# Substitutions in a minibinder for a DUF433 protein

The target is a bacterial DUF433 domain-containing protein, or possibly one domain of it: MATTTSEHVIRHTPGVIGGQAAVGNTRIGVWLLVGYRQLGRTDADILEGYPGLCQADLDATWEYYEHNKEEIDREIAYQDSDDEYDE

The starting design is a 77-residue helical minibinder: MSEEIKKQIKILELLREKIEEKEELADKIVNRGQYIIMKKGKPLSADELKEALKDELEKLSEAIRKEVEALIDELFQ

Modelled complex:
């Protein structure tokens, strides 16, 4: 079976993270990876935690964020403000 | 990143496969749990993880919630 490089794109798939942007064929959200980067995690750290990802996946994620900052910042803010926060 | 944090990230990824209903909720549980571990910068106890995810876990059916919580207790010792 063949693995294609086109699987490194950012996708919106119904039923995967509620249709949010996700990396390739994974269920890993763009907001999560951007959140890691904002916490100071390096690309190498992220890849160690997610061995199914490659640098191309991260590069696509960072590019998506550059053009969709409001979308991703909003989700990160929601995740930082759990159900108990009034903020 | 520490070996224990990497282990907990991986355990949560495997846990998602055990939540066979409500795929969007499963995604939320796993991604949120992973985010909290990375935000704290240190491993969580089973009780800390369950508290952080309590609202999401309560949305699962009782049978699945109990299985997930038991796995958390087993794997996050």
């Amino acid at each position: 079976m063949a693995t294609t490089t086109s699987e490194h794109v950012i996708r919106h798939t119904p039923g995967v993270i509620g249709g949010q942007a996700a990396v390739g064929n994974t269920r890993i959200g763009v907001w999560l990876l951007v959140g890691y980067r904002q916490l100071g995690r390096t690309d190498a750290d992220i890849l160690e935690g997610y061995p199914g990802l490659c640098q191309a996946d991260l590069d696509a994620t960072w590019e998506y964020y550059e053009h969709n900052k409001e979308e991703i910042d909003r989700e990160i803010a929601y995740q930082d403000s759990d159900d108990e926060y009034d903020e | 990143m520490s070996e224990e944090i990497k282990k907990q990230i991986k355990i949560l990824e495997l846990l998602r496969e055990k939540i066979e209903e409500k795929e969007e909720l499963a995604d939320k549980i796993v991604n949120r749990g992973q985010y909290i571990i990375m935000k704290k910068g240190k491993p969580l106890s089973a009780d800390e993880l369950k508290e952080a995810l309590k609202d999401e876990l309560e949305k699962l059916s009782e049978a699945i919630r109990k299985e997930v919580e038991a796995l958390i207790d087993e794997l996050f010792q």

The site on the target has a central helical patch (W31, L32, G35, Y36, L39), a loop region (G15 to G18, R27), an acidic stretch near the C-terminus (Q79, D80, D82), and an edge formed by R41, D45, E48 and Y50. The binder lays its second helix across this surface, with support from its first.

All structures here are models, and every verdict on binding comes from computation, not measurement. Each round alters the baseline, the best design so far.

## Round 1: D27->Y

Q: Binder D27, on the second helix, touches target I17 and R27, hydrogen-bonding to the backbone of the first and forming a salt bridge with the second. What happens with tyrosine?

A: The design ranks lower. Tyrosine only rests against target R27, and binder E23 also loses its salt bridge to that arginine. A neutral ring probably cannot replace a carboxylate that serves both a backbone and a positive charge.

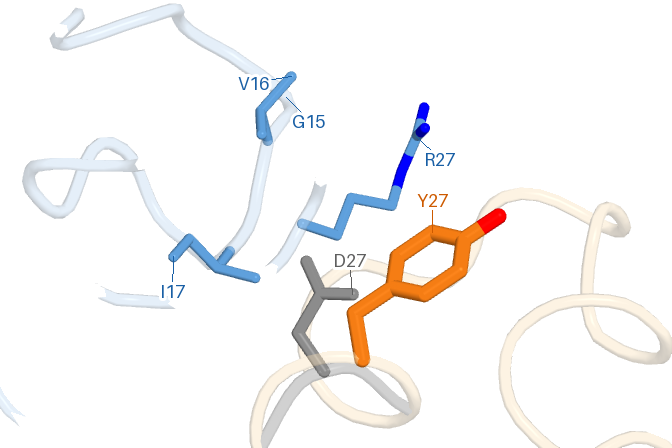
Binder D27->Y near target I17 and R27, with the old side chain gray, the new one orange and target residues blue. The close-ups each come from a single predicted structure, whose polar contacts are dashed; a bond that most other predictions lack is treated as absent in the text.

## Round 2: Q34->A and D55->N

Q: Binder Q34, on the second helix, lies against target Y50 and hydrogen-bonds to it. Binder D55, on the third, has no lasting target contact. How do alanine and asparagine fare?

A: Predicted affinity rises, and this becomes the baseline. A34 gives up Y50 but makes a backbone hydrogen bond to target Y36, while N55 stays clear of the target. The smaller side chain may let the helix sit closer, though neither substitution can be credited alone.

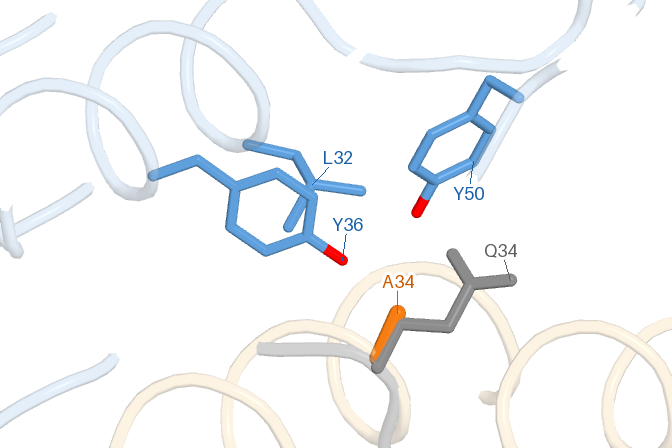
Binder Q34->A with target L32, Y36 and Y50.

## Round 3: K10->R

Q: Binder K10, on the first helix, makes no consistent contact with the target. Does arginine change anything?

A: Predicted binding is essentially unchanged, and the baseline stays. Arginine keeps the charge and also finds no partner, which likely explains the indifference.

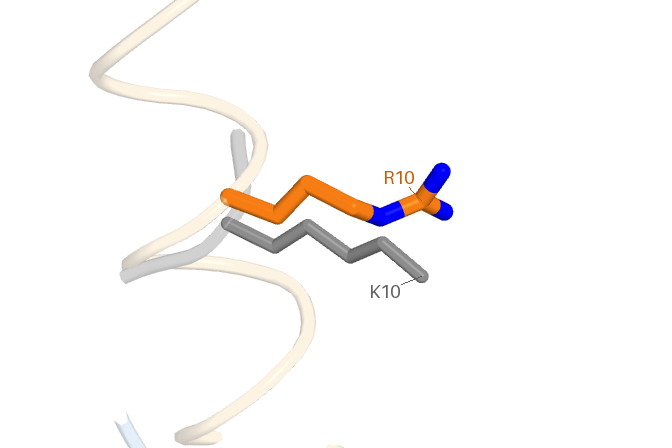
Binder K10->R, with no target residue near enough to draw.

## Round 4: A34->K and M38->F

Q: Binder A34 bonds through its backbone to target Y36. A turn along, binder M38 nestles against target Y36 and R41, with a backbone hydrogen bond to R41. What do lysine and phenylalanine do?

A: The pair brings a large predicted loss. F38 keeps the methionine's contacts, but K34 touches target Y50 and lacks the bond to Y36. Binder M1 and I9 lose contacts too. Extra bulk at either position may shift the helices.

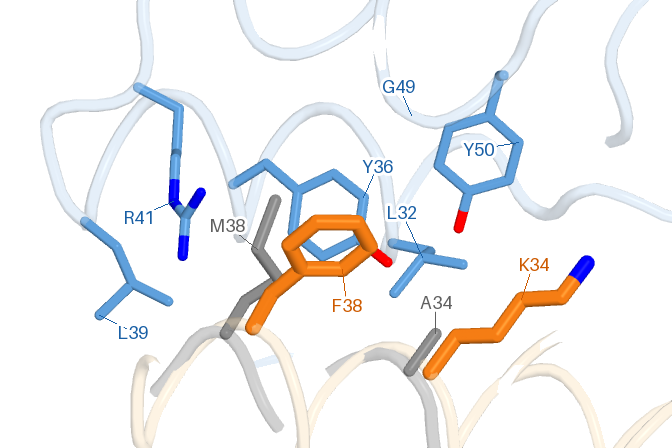
Binder M38->F and A34->K with target Y36, R41 and Y50.

## Round 5: E24->S and R32->Y

Q: On the second helix, binder E24 touches target G15 and G18 and hydrogen-bonds to the G15 backbone. Binder R32 hydrogen-bonds to both the side chain and backbone of target Q79. What follows from serine and tyrosine?

A: The design is predicted to bind much more weakly. S24 bonds to the backbones of both glycines. Y32 keeps the Q79 backbone bond and adds one to target D82, but loses the bond to the Q79 side chain. That loss may matter, although this round cannot separate the substitutions.

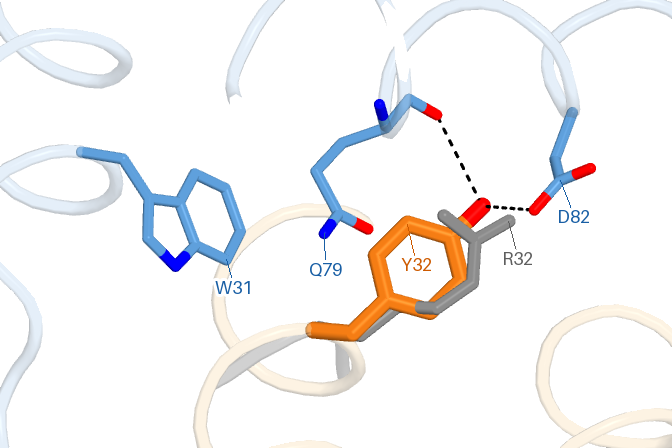
Binder R32->Y with target W31, Q79 and D82.

## Round 6: R32->W

Q: Binder R32 hydrogen-bonds to target Q79, at the acidic end of the site. How does tryptophan compare?

A: Predicted affinity falls sharply. The ring leans on Q79 without hydrogen-bonding, and binder Y35 loses its packing with target Q79 and D80. This polar patch seems to suit a flexible hydrogen-bond donor better than a rigid ring.

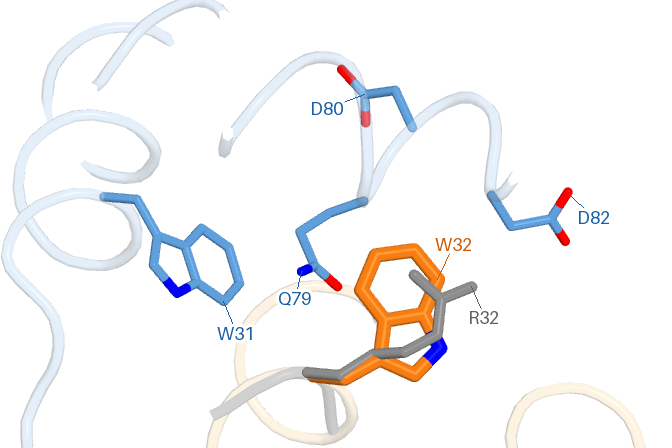
Binder R32->W with target Q79, D80 and D82.

## Round 7: D27->V

Q: Binder D27 engages the target's I17 backbone and R27 charge. What about valine, similar in size but nonpolar?

A: It ranks far lower. Valine still touches both residues but forms neither the hydrogen bond nor the salt bridge, and new contacts from binder I9 and E24 do not compensate. Filling the space is apparently not enough.

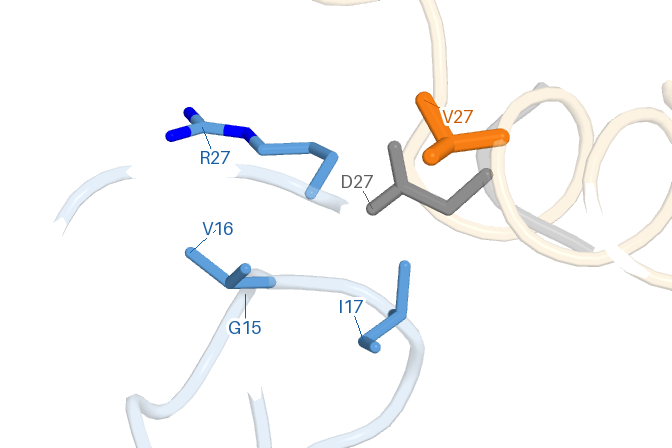
Binder D27->V with target V16, I17 and R27.

## Round 8: D27->E and K39->M

Q: Binder D27 pairs with target R27 and bonds to the I17 backbone. Binder K39, late in the second helix, lies against target L39 and forms a salt bridge with D80. How do glutamate and methionine do?

A: The design is predicted to bind far worse. E27 preserves the aspartate's contacts, though binder E24 and N31 lose hydrogen bonds to the target's backbone. M39 only grazes L39 and D80. The cause could be the missing salt bridge, the longer acid displacing its neighbours, or both.

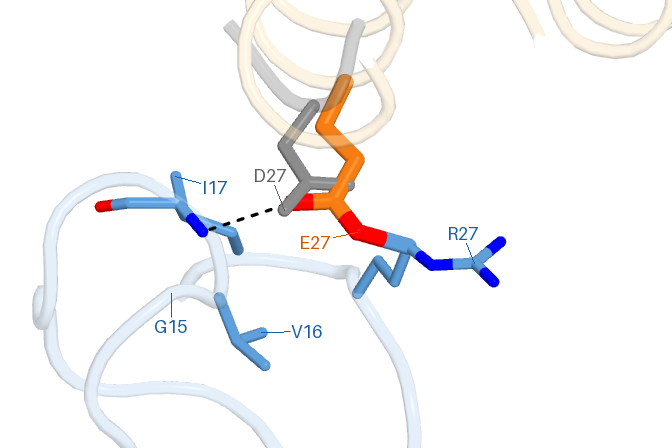
Binder D27->E with target G15, I17 and R27.

## Round 9: E23->R

Q: Binder E23, early in the second helix, forms a salt bridge with target R27. What does arginine do here?

A: The result is a predicted loss. R23 touches target R27, putting like charges together. Binder R16 and E24 gain hydrogen bonds and N31 loses one, but turning attraction into repulsion is the likeliest cause.

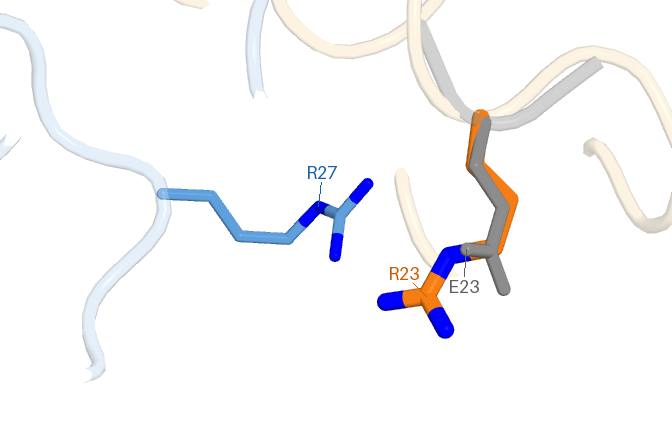
Binder E23->R with target R27.

## Round 10: D27->F

Q: Binder D27 makes its polar contacts beside the target's hydrophobic V16 and I17. How does phenylalanine fare?

A: Predicted affinity drops steeply. The ring contacts target V16, I17 and R27, but the hydrogen bond and salt bridge vanish, as does binder E24's bond to target G15. As with tyrosine and valine, packing seems a poor exchange for polar pairing.

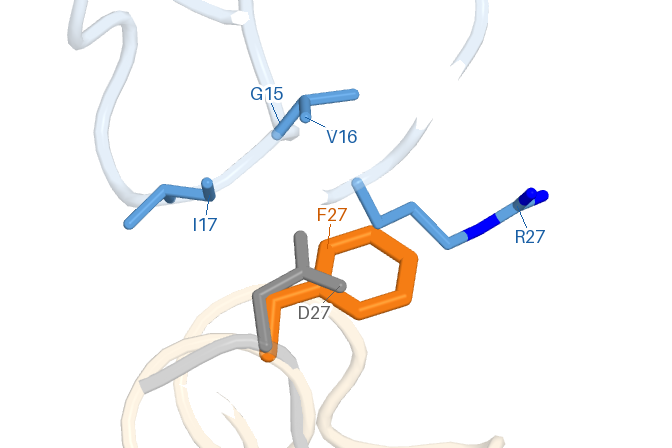
Binder D27->F with target V16, I17 and R27.

## Round 11: E24->S

Q: Binder E24 sits against target G15 and G18, bonding to the G15 backbone. What does serine do on its own?

A: It ranks higher and becomes the baseline. S24 hydrogen-bonds to both glycine backbones, and it and binder K28 now touch target I17, although binder I9 leaves target Y50. A short hydroxyl plausibly fits closer to this exposed backbone. The result also points to R32->Y as the source of the loss in round 5.

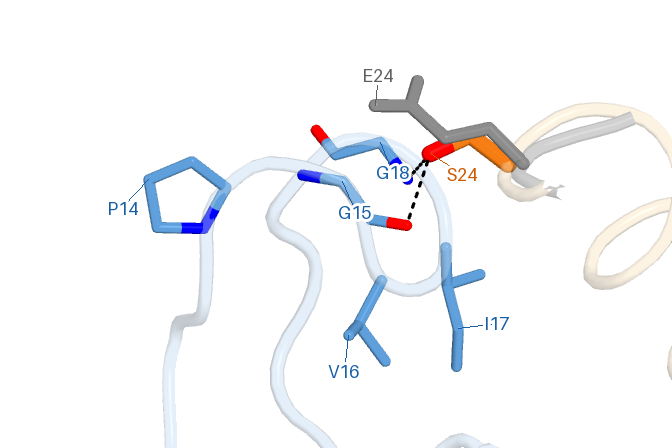
Binder E24->S with target G15, I17 and G18.

## Round 12: M38->K

Q: Binder M38 lies against target Y36 and R41 and bonds to R41 through its backbone. What happens with lysine?

A: The design is predicted to bind more weakly. K38 keeps the Y36 contact and the backbone bond but no longer packs against R41. A positive charge is probably a poorer neighbour for that arginine than neutral methionine.

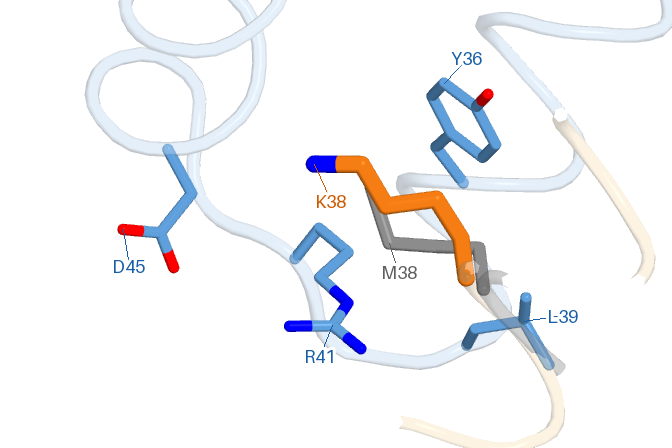
Binder M38->K with target Y36, L39 and R41.

## Round 13: E56->R

Q: Binder E56, on the third helix, sits near target D82, another acid. What comes of arginine?

A: This is a predicted gain, and it is carried into the baseline. R56 forms a salt bridge with D82 and a hydrogen bond to target Q79, while binder I9 regains target Y50. Replacing repulsion with attraction likely accounts for the improvement.

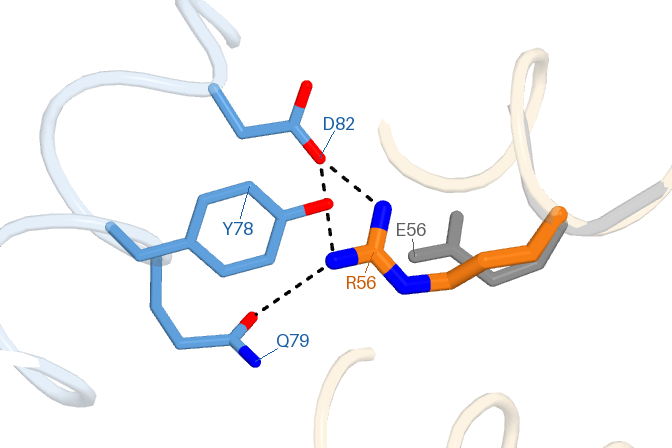
Binder E56->R with target Y78, Q79 and D82.

## Round 14: R16->K and R32->N

Q: Binder R16, on the first helix, touches target R27 despite their shared charge. In this baseline, binder R32 bonds to the target's Q79 side chain and Q79 and D82 backbones, and forms a salt bridge with D82. What do lysine and asparagine bring?

A: The pair ranks much lower. K16 gains a bond to the R27 backbone, while N32 reaches only the Q79 side chain. Binder S24 and A34 each lose a hydrogen bond. Shortening R32 is the natural suspect, but its effect is not isolated.

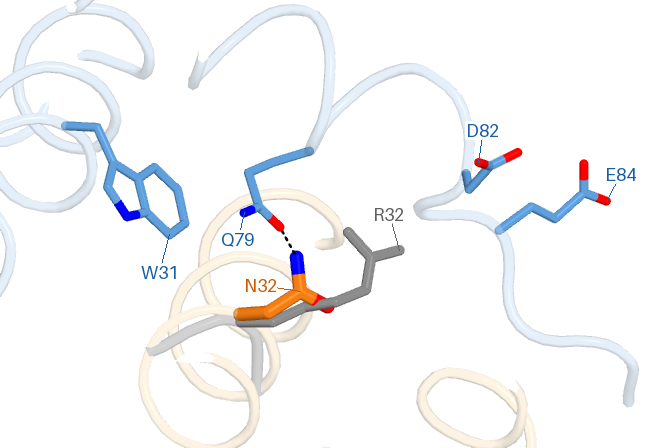
Binder R32->N with target Q79, D82 and E84.

## Round 15: R32->H

Q: Binder R32 spans target Q79 and D82. How does histidine, also a hydrogen-bond donor, compare?

A: The predicted loss is large. H32 keeps only the bond to the Q79 side chain, and binder K6 loses its salt bridge with target E48. None of the replacements tried holds both the side chain and backbone of Q79, suggesting that arginine's reach and multiple donors matter.

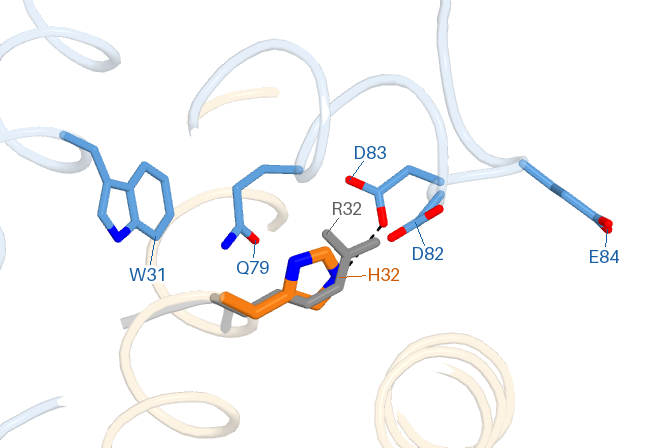
Binder R32->H with target Q79, D82 and D83.

## Round 16: E23->K

Q: Binder E23 pairs with the charge of target R27. What does lysine do?

A: Predicted affinity falls. K23 scarcely brushes target G15 and R27. Both lysine and arginine forfeit the salt bridge, so the acid itself appears to be what counts.

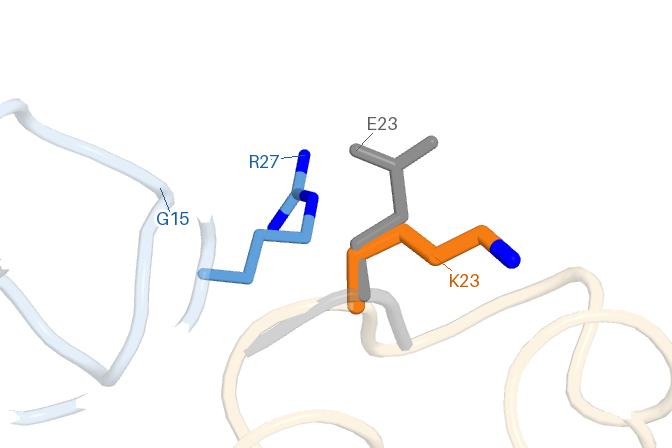
Binder E23->K with target G15 and R27.

## Round 17: S24->W

Q: Binder S24 hydrogen-bonds to the backbones of target G15 and G18. How does tryptophan fare?

A: The design is predicted to bind worse. W24 loses both bonds and makes only glancing contact with the loop and target E87. The loop seems to offer backbone groups for a small polar residue, with no pocket for a ring.

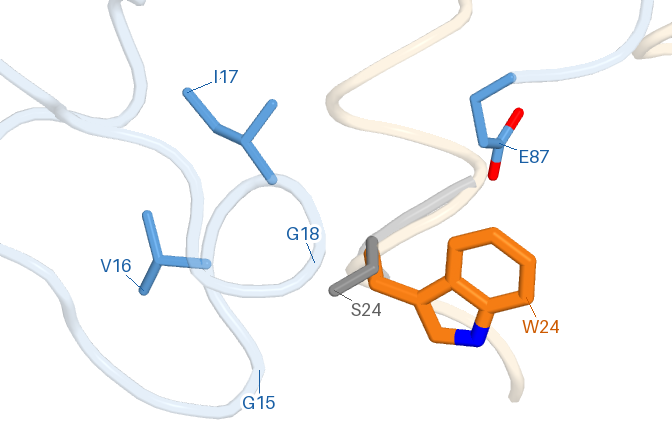
Binder S24->W with target G15, I17, G18 and E87.

## Round 18: A52->R

Q: Binder A52, on the third helix, has no regular contact with the target. What does arginine do there?

A: It ranks far lower. R52 merely skims target D83, D86 and E87, while binder K39 gains a salt bridge with D83. These contacts do not explain the loss.

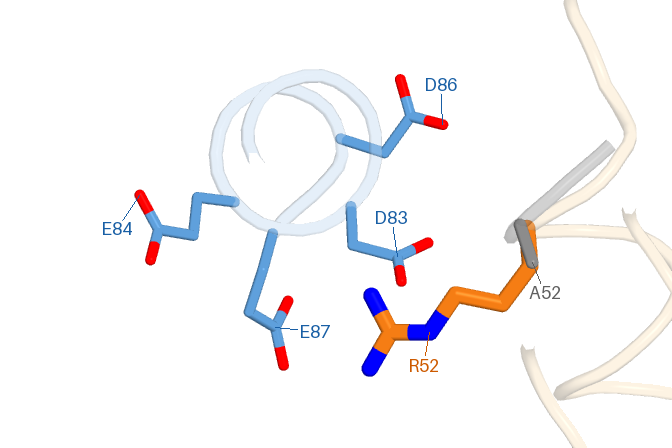
Binder A52->R with target D83, D86 and E87.

## The resulting design

The best design is the baseline from round 13, carrying E24->S, Q34->A, D55->N and E56->R. It is predicted to bind far more tightly than the start, and its interface is modelled with confidence.

Its sequence is: MSEEIKKQIKILELLREKIEEKESLADKIVNRGAYIIMKKGKPLSADELKEALKNRLEKLSEAIRKEVEALIDELFQ

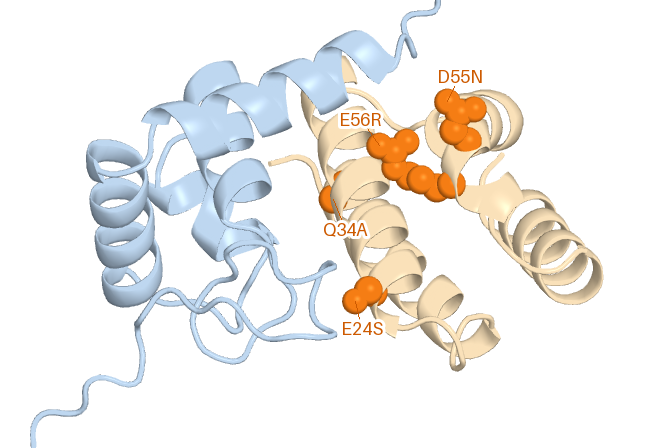
The final complex, with the target pale blue, the binder pale orange and side chains that differ from the start as orange spheres.

## What this target wants from a binder

The predictions favor matching charges at both ends of the site. Around target R27, they favor acids at binder 23 and 27, with aspartate at 27 also bonding to the target's I17 backbone. Beside them, a small serine at binder 24 suits the glycine loop. At target Q79 and D82, they favor arginines at binder 32 and 56.

In the centre, the models favor neutral methionine at binder 38, against target Y36 and R41. Alanine at 34 and lysine at 39, which pairs with target D80, belong to the best design, though both were tested only alongside other substitutions. Binder N31 bonds to the target's backbone and Y35 covers its helical patch, while binder M1, K6 and I9 hold the edge from target D45 to Y50. None of these was varied.

The predictions argue against positive charge at binder 23 or 38, rings or nonpolar side chains at 27, tryptophan at 24, and shorter or aromatic replacements for R32. Arginine at 52 also ranks far lower, so the target's acidic tail does not reward every added positive charge.